# Design review: a minibinder against a BlaI/MecI/CopY family regulator

The target was a BlaI/MecI/CopY family transcriptional regulator from Gammaproteobacteria.

Target sequence: MIDFMSLSDFELEVMQLFWVHKEASAPQIHKLIEQKRAVKYTTVKTIIDRLEKKHSLKRSRTEGRTIFYAPISEKQTVSTPLIKEFINKVFLGKSRPLAAHILEEEELTLEDIEYLETLLKERKKDLK

Starting binder: SEEEERERARRRLRRLKRRMQRVIDRYRAEEAEAEESGSSSVSSEERFIIRLIRFGEFLLDRLFEQGNYKAFRLISKIVEVLLRLV

Predicted starting complex, target first:
Amino acid sequence: MIDFMSLSDFELEVMQLFWVHKEASAPQIHKLIEQKRAVKYTTVKTIIDRLEKKHSLKRSRTEGRTIFYAPISEKQTVSTPLIKEFINKVFLGKSRPLAAHILEEEELTLEDIEYLETLLKERKKDLK
Amino acid sequence: SEEEERERARRRLRRLKRRMQRVIDRYRAEEAEAEESGSSSVSSEERFIIRLIRFGEFLLDRLFEQGNYKAFRLISKIVEVLLRLV
């Protein structure tokens, strides 16, 4: 459900805050980000609106005039498709030989390689 | 045991998060400096690897919470390599 490669760096930062806190309002997110760097409230609100439009966030409840948002994910669990998306981006990208660097990693066990093979095997089926 | 595996994963996640945060902070500073000076110091390849590192961080947090140590170990080793490339 989450398309990580389509989200900007700021959108990812905001999404990570929502995953940690489960539910938050725009003022709460703004306050959390301000602890790390200067940012305008309207900028944070714009990002939250974009994430809602992209179906990454939903309105979970309203308290008075304050709207609260939560991640749109019926599964809070990282699923195999999301793991496969990451693996595909790392191994099947055209602009850099990342695969060679990773496969030379001595810490990879046989179990790691077999798991990696299963993740990539389904991708090969899709390319036929 | 599972307790031992979880403790090892916790320590690895803590170390990786510190390294990931340092790399991301450096990348942000480099982009800010390049914008002010009008020169480009961050390649499209570096930007792509940084995005992969952020994706990896999200996965590692969730896999640790879920107790999926098989996937956690694989992803963490890949992130280690990515961190060495930037």
């Amino acid at each position: 459900m989450i398309d990580f490669m389509s989200l900007s760096d700021f959108e990812l930062e905001v999404m990570q805050l929502f995953w940690v806190h489960k539910e938050a309002s725009a003022p709460q997110i703004h306050k959390l980000i301000e602890q790390k760097r200067a940012v305008k409230y309207t900028t944070v609100k714009t990002i939250i609106d974009r994430l809602e439009k992209k179906h990454s966030l939903k309105r979970s409840r309203t308290e008075g005039r304050t709207i609260f948002y939560a991640p749109i994910s019926e599964k809070q669990t990282v699923s195999t498709p999301l793991i496969k998306e990451f693996i595909n981006k790392v191994f099947l990208g055209k602009s850099r030989p990342l695969a060679a660097h990773i496969l030379e990693e001595e810490e990879l066990t046989l179990e790691d390689i077999e798991y990696l093979e299963t993740l990539l095997k389904e991708r090969k089926k899709d390319l036929k | 045991s599972e307790e031992e595996e979880r403790e090892r994963a916790r320590r690895r996640l803590r170390r990786l998060k510190r390294r990931m945060q340092r790399v991301i902070d450096r990348y942000r500073a480099e982009e800010a400096e390049a914008e002010e000076s009008g020169s480009s110091s961050v390649s499209s390849e570096e930007r792509f690897i940084i995005r992969l590192i952020r994706f990896g961080e999200f996965l590692l947090d969730r896999l640790f919470e879920q107790g999926n140590y098989k996937a956690f170990r694989l992803i963490s080793k890949i992130v280690e390599v990515l961190l060495r490339l930037v």

All structures and binding effects here were computed, not measured, and however plausible they remain predictions.

## The face around target Met5 and Phe86

The first mutant carried p.Phe48Leu and p.Leu52Tyr, in binder helix 2, where the old residues lay against target Met5 and Val90, respectively. The binder's predicted hold was essentially unchanged, so the start remained the working design. Tyr52 reached further and hydrogen-bonded to the target's Lys89 backbone, while Leu48 only grazed Met5, so gain and loss may have cancelled.

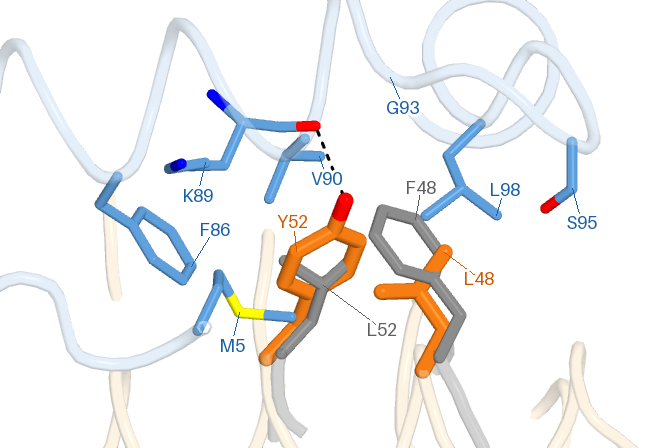
The p.Leu52Tyr and p.Phe48Leu swaps near target Met5, Lys89 and Val90, with old side chains gray, new ones orange and target residues blue. In every panel, a dashed line is a polar contact in that particular model; only those that persist from model to model count as bonds in the text.

Next came p.Leu63Phe, p.Ala71Leu and p.Leu82Phe, at positions touching target Val78, Tyr115 and Leu98, respectively. Predicted affinity was lost, and the swaps were dropped. Phe82 added target Phe86, Val90 and Ile102, but binder Gln66 and Lys70 lost packing. The combined bulk may have disturbed the fit.

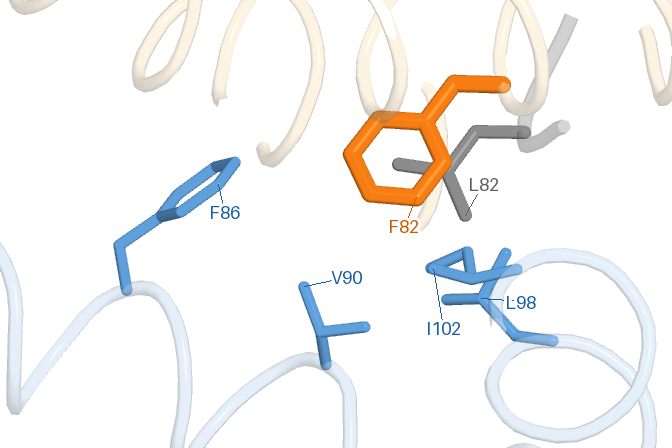
The p.Leu82Phe swap beside target Phe86, Val90, Leu98 and Ile102.

Another mutant combined p.Arg51Asn, p.Phe55Lys and p.Leu59Arg. Arg51 had hydrogen-bonded to the target backbone at Met5 and Leu7, while Phe55 and Leu59 shared target Leu82 and Phe86. Compared with the working design, it produced far looser predicted binding and was rejected. No reliable bound arrangement emerged, plausibly because charges are costly to bury against a hydrophobic patch.

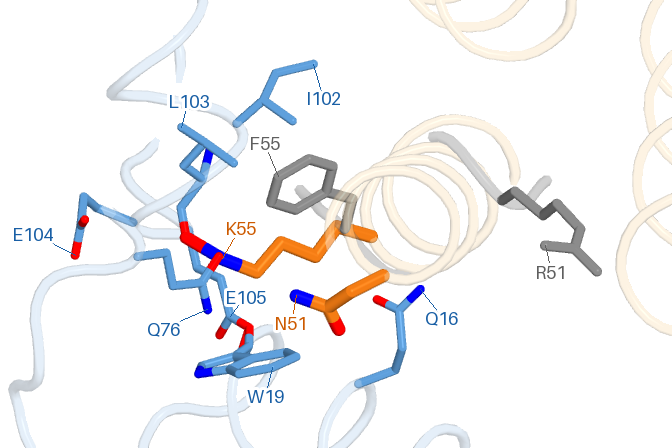
The p.Phe55Lys and p.Arg51Asn swaps, drawn with target Gln16, Trp19 and Ile102 through Glu105.

## The edges of the interface

The swaps p.Glu45Ile, p.Arg54Ser and p.Phe58Asn replaced residues that brushed target Ser95, leaned on Leu12, and covered Phe4 and Trp19, respectively. The modelled interaction persisted almost unaltered, and none was kept. Ser54 made little contact, but Asn58 retained target Trp19 and hydrogen-bonded to Gln16, perhaps offsetting the lost packing.

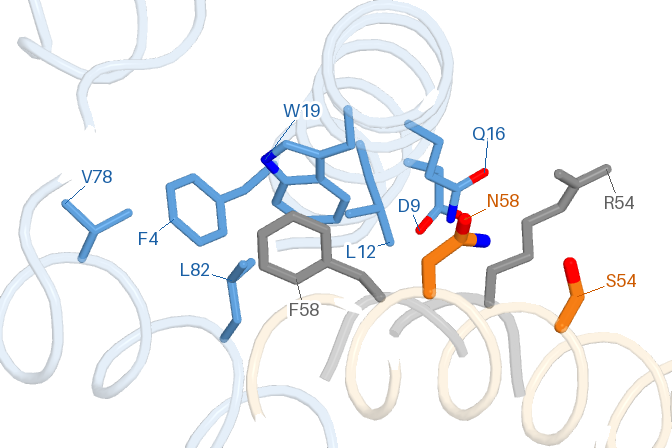
The p.Phe58Asn and p.Arg54Ser swaps near target Phe4, Leu12, Gln16 and Trp19.

In p.Ile49Val, p.Glu57Thr and p.Leu85Ala, the outgoing residues had met target Leu98, Gln16 (faintly) and His101, respectively. This form was predicted to perform on a par with the working design, which stayed. Val49 still reached Leu98, while Thr57 and Ala85 gave up their partners, suggesting those contacts mattered little.

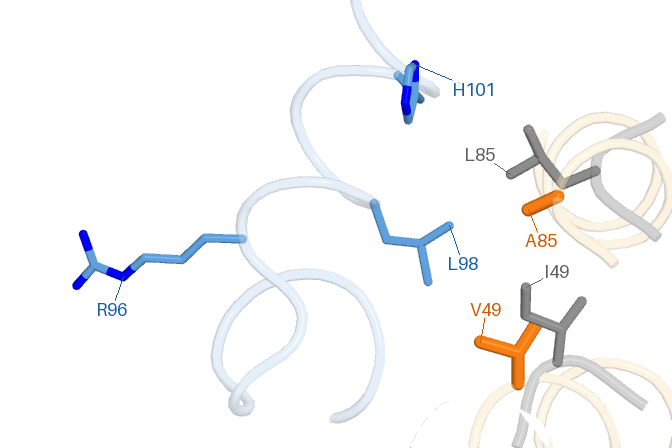
The p.Leu85Ala and p.Ile49Val swaps near target Leu98 and His101.

The pair p.Gln66His and p.Leu85Ser altered the binder's contacts with target Thr77 and Val78, and again with His101. The predicted effect was neutral, and neither was adopted. His66 kept Thr77, and Ser85 lost His101, further evidence that the tip of binder helix 3 was tolerant.

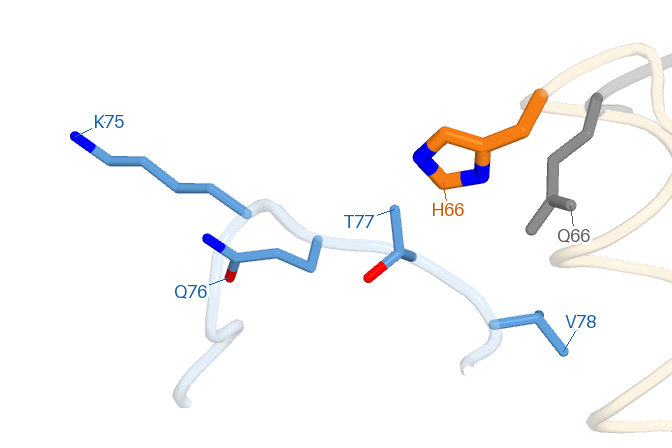
The p.Gln66His swap beside target Thr77 and Val78.

Then came p.Phe48Tyr, p.Gln66Glu and p.Lys77Ile. Phe48 had rested on target Met5 and Gln66 on Thr77 and Val78, while Lys77 touched Glu107 and Leu108 and formed a salt bridge with Asp112. The binder's predicted hold was stronger, and this mutant became the working design. Tyr48 hydrogen-bonded to the target's Lys89 backbone, Glu66 to Ser79, and Ile77 lay against Glu105, Glu107 and Leu108. New hydrogen bonds and nonpolar packing may have outweighed the lost salt bridge, though no swap was tested alone.

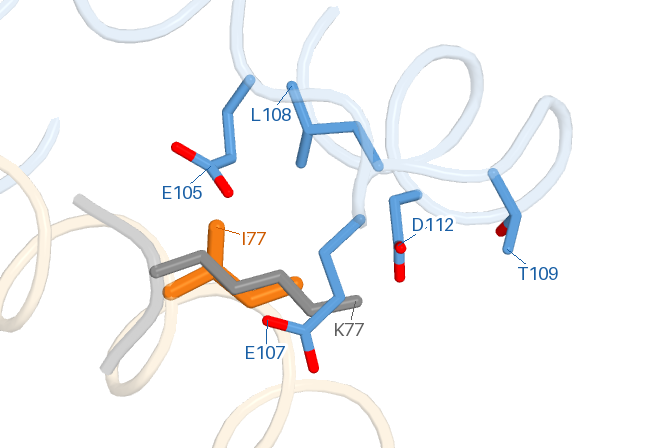
The p.Lys77Ile swap among target Glu105, Glu107, Leu108 and Asp112.

## The hydrophobic center and the target's acidic loop

The next mutant introduced p.Glu45Leu, p.Leu52Phe and p.Leu59Ala. Glu45 had skimmed target Ser95, Leu52 had contacted Met5, Lys89 and Val90, and Leu59 had covered Leu82, Ile83 and Phe86. Computed affinity fell, and the mutant was discarded. Phe52 spread further, but Leu45 and Ala59 held no steady contact and binder Tyr48 lost its hydrogen bond. A cavity at position 59 was one likely cost.

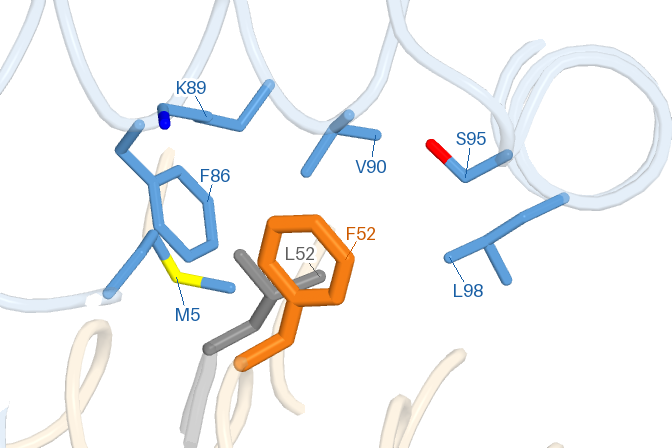
The p.Leu52Phe swap near target Met5, Phe86, Lys89 and Val90.

With p.Arg12Asn, p.Leu63Phe and p.Arg73Lys, the changes fell on arginines that both paired with target Glu107 (Arg73 also with Asp112) and a leucine touching Ile83. Predicted binding was looser than the working design's, so they were set aside. Asn12 disengaged, Lys73 kept only Asp112, and Phe63 added Ser79. Losing the charge pairing at Glu107 could explain this, but Phe63 had also appeared in an earlier weaker mutant.

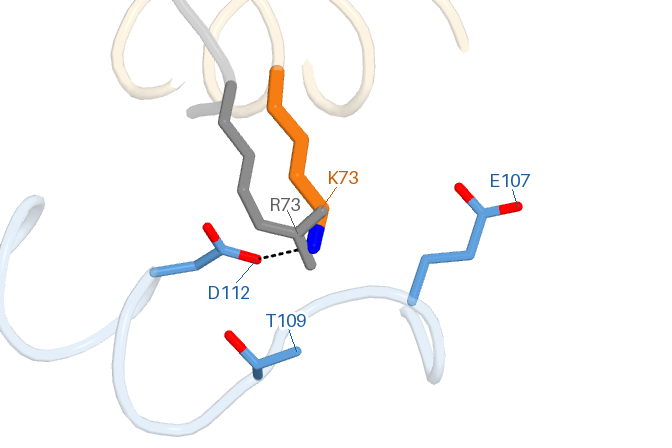
The p.Arg73Lys swap near target Glu107 and Asp112.

The swaps p.Arg28Tyr and p.Ile77Val replaced binder helix 1's salt bridge to target Glu13 and the side chain lying on Glu105, Glu107 and Leu108. The modelled interaction stayed about level, and neither was retained. Tyr28 settled against target Asp9, and Val77 kept isoleucine's partners, so a smaller branched residue apparently sufficed.

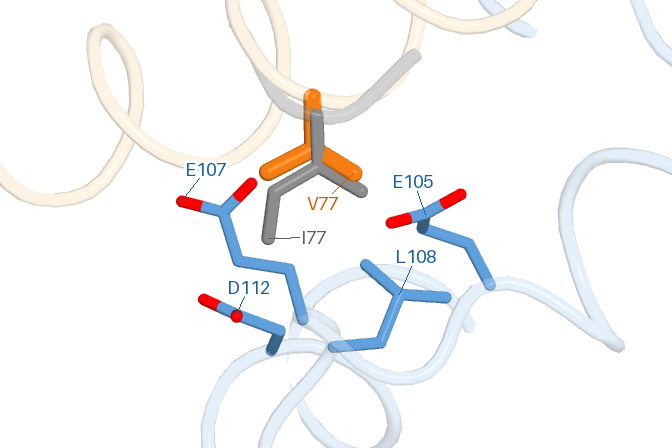
The p.Ile77Val swap beside target Glu105, Glu107 and Leu108.

The p.Ile77Val swap was then paired with p.Phe58Tyr, whose original ring covered target Phe4 and Trp19. This form was expected to match the working design, and did not replace it. Both residues kept the same partners, and the added hydroxyl brought no evident benefit.

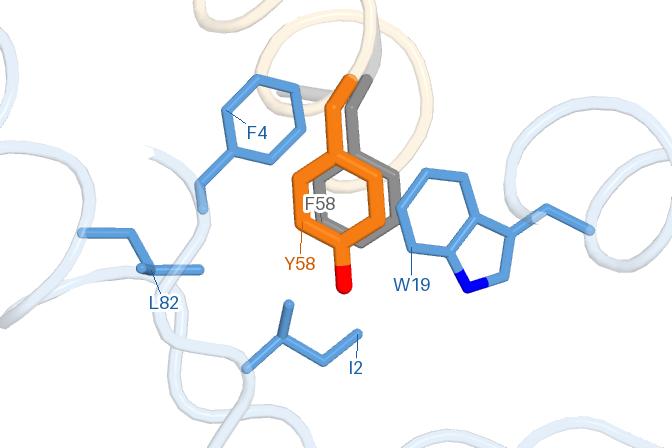
The p.Phe58Tyr swap near target Ile2, Phe4 and Trp19.

In binder helix 3, p.Ile77Leu, p.Glu80Gln and p.Leu82Met changed the same loop contact, a like charge near target Glu107, and a contact with Leu98. They had no clear predicted effect and were not kept. Leu77 lost target Glu105, Gln80 hydrogen-bonded to Glu107, and Met82 added Phe86. Binder Arg73 lost its Glu107 salt bridge, possibly offsetting the relieved repulsion.

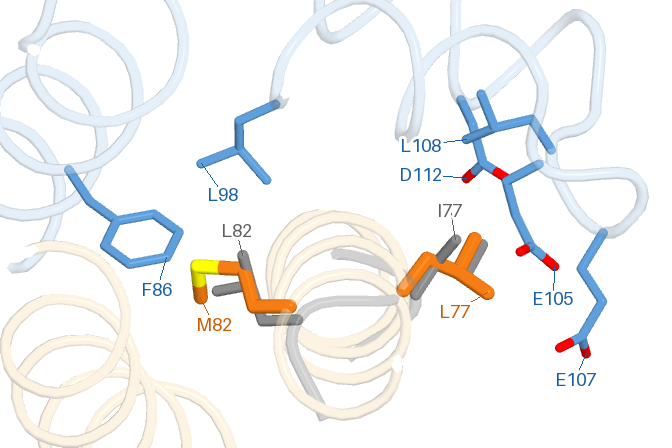
The p.Ile77Leu and p.Leu82Met swaps near target Phe86, Leu98, Glu107 and Leu108.

## Around target Gln16 and Phe86

The following mutant joined p.Arg54Tyr with p.Phe58Tyr. Arg54 had touched target Leu12 and hydrogen-bonded to Gln16 and the Asp9 backbone, and Phe58 still covered Phe4 and Trp19. The predicted hold was far stronger, making this the working design. Tyr54 lay across target Leu12, Glu13 and Gln16, and Tyr58 added Ile2. Binder helix 1 also engaged, through Gln21 to target Gln16 and Asp25 to Lys36. Since Tyr58 had seemed neutral earlier, Tyr54's broad ring was the likelier driver, though the two may have cooperated.

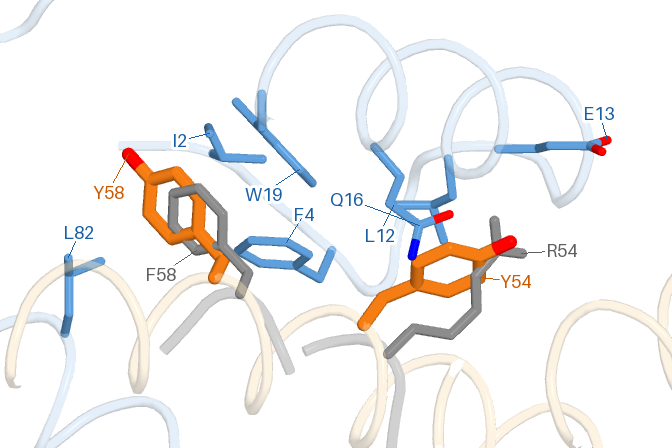
The p.Arg54Tyr and p.Phe58Tyr swaps near target Ile2, Leu12, Glu13, Gln16 and Trp19.

Next, p.Phe55Asp and p.Arg73Asn replaced the ring among target Phe4, Leu82, Glu85 and Phe86 and the arginine bridging Glu107 and Asp112. Predicted affinity declined, and both were rejected. Asp55 kept Phe86 and paired with target Lys89, but Asn73 lost contact and the binder shifted. The new salt bridge probably could not repay those losses.

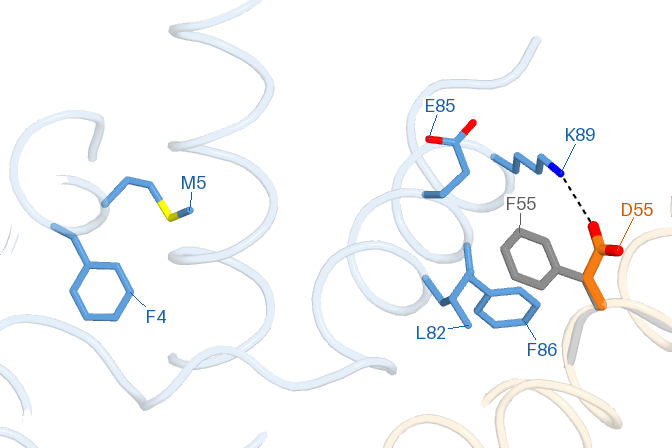
The p.Phe55Asp swap near target Phe4, Phe86 and Lys89.

The swaps p.Glu31Asn, p.Phe55Ser and p.Ala71Gly replaced a like charge near target Asp9, the same ring, and a methyl group against Ile83 and Tyr115. They produced looser modelled binding than the working design and were dropped. Asn31 hydrogen-bonded to Asp9, but Ser55 retained only Phe4 and Phe86, and Gly71 hardly reached its partners. Lost nonpolar surface was the likely cause, and glycine may also have loosened the helix.

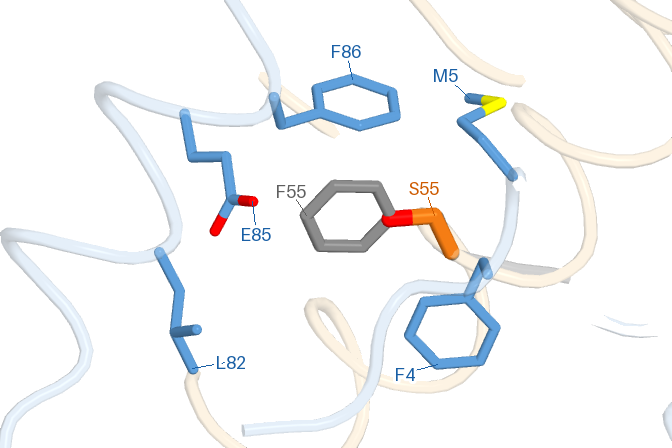
The p.Phe55Ser swap near target Phe4, Leu82 and Phe86.

For p.Asp25Glu and p.Ile78Ser, the old residues had paired with target Lys36 and nestled among Phe86, Val90 and Ile102, respectively. The predicted interaction weakened, and the working design stood. Glu25 preserved the salt bridge, whereas Ser78 touched only Phe86, probably leaving a hydrophobic pocket underfilled.

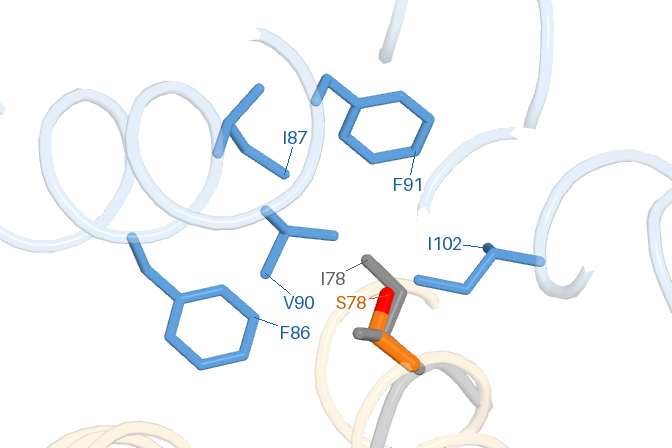
The p.Ile78Ser swap among target Phe86, Val90 and Ile102.

Another mutant carried p.Glu31Lys, p.Phe55Met and p.Glu57Asp. Glu31 had sat near target Asp9, Phe55 on the Phe4 and Phe86 patch, and Glu57 had hydrogen-bonded to Gln16. Its predicted performance was about equal to the working design's, and it was not adopted. Lys31 formed a salt bridge with Asp9, Asp57 kept the hydrogen bond, and Met55 retained all its partners but target Leu82, suggesting that another large hydrophobic residue could serve.

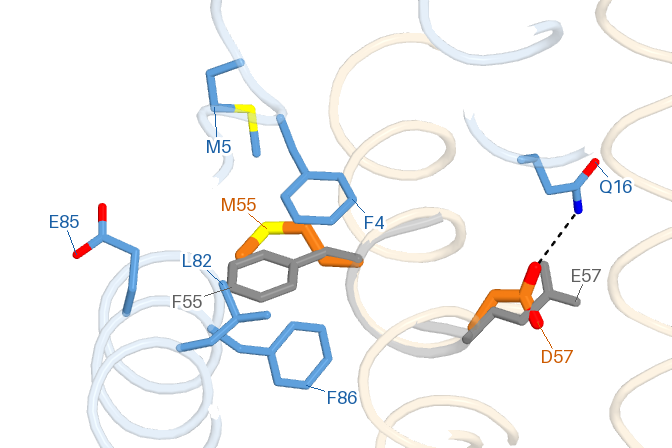
The p.Phe55Met and p.Glu57Asp swaps near target Phe4, Gln16 and Phe86.

## The complete interface

The best design carried p.Phe48Tyr, p.Arg54Tyr, p.Phe58Tyr, p.Gln66Glu and p.Lys77Ile. It was predicted to bind far better than the start, with a confidently modelled interface.

Final binder: SEEEERERARRRLRRLKRRMQRVIDRYRAEEAEAEESGSSSVSSEERYIIRLIYFGEYLLDRLFEEGNYKAFRLISIIVEVLLRLV

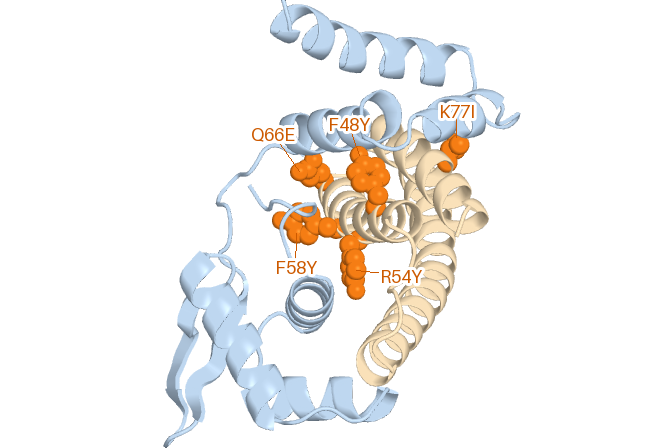
The final complex, with the target pale blue, the binder pale orange and side chains differing from the start as orange spheres.

The predictions favored large hydrophobic residues at binder positions 55, 59 and 78, around target Phe86, with phenylalanine or methionine at 55. They favored tyrosines at 54 and 58 over target Leu12, Gln16 and Trp19. Tyr48, Glu66 and Ile77 helped as a set, and valine or leucine also served at 77. Binder Arg12 and Arg73 appeared worth keeping opposite the acidic stretch around target Glu107, while positions 49, 57 and 85 tolerated smaller residues.

What to avoid rested on combined swaps and was less certain: charged or small side chains at binder positions 55, 59 and 78, phenylalanine at 63, and glycine or leucine at 71. Added salt bridges or extra bulk did not make up for lost hydrophobic packing in these predictions.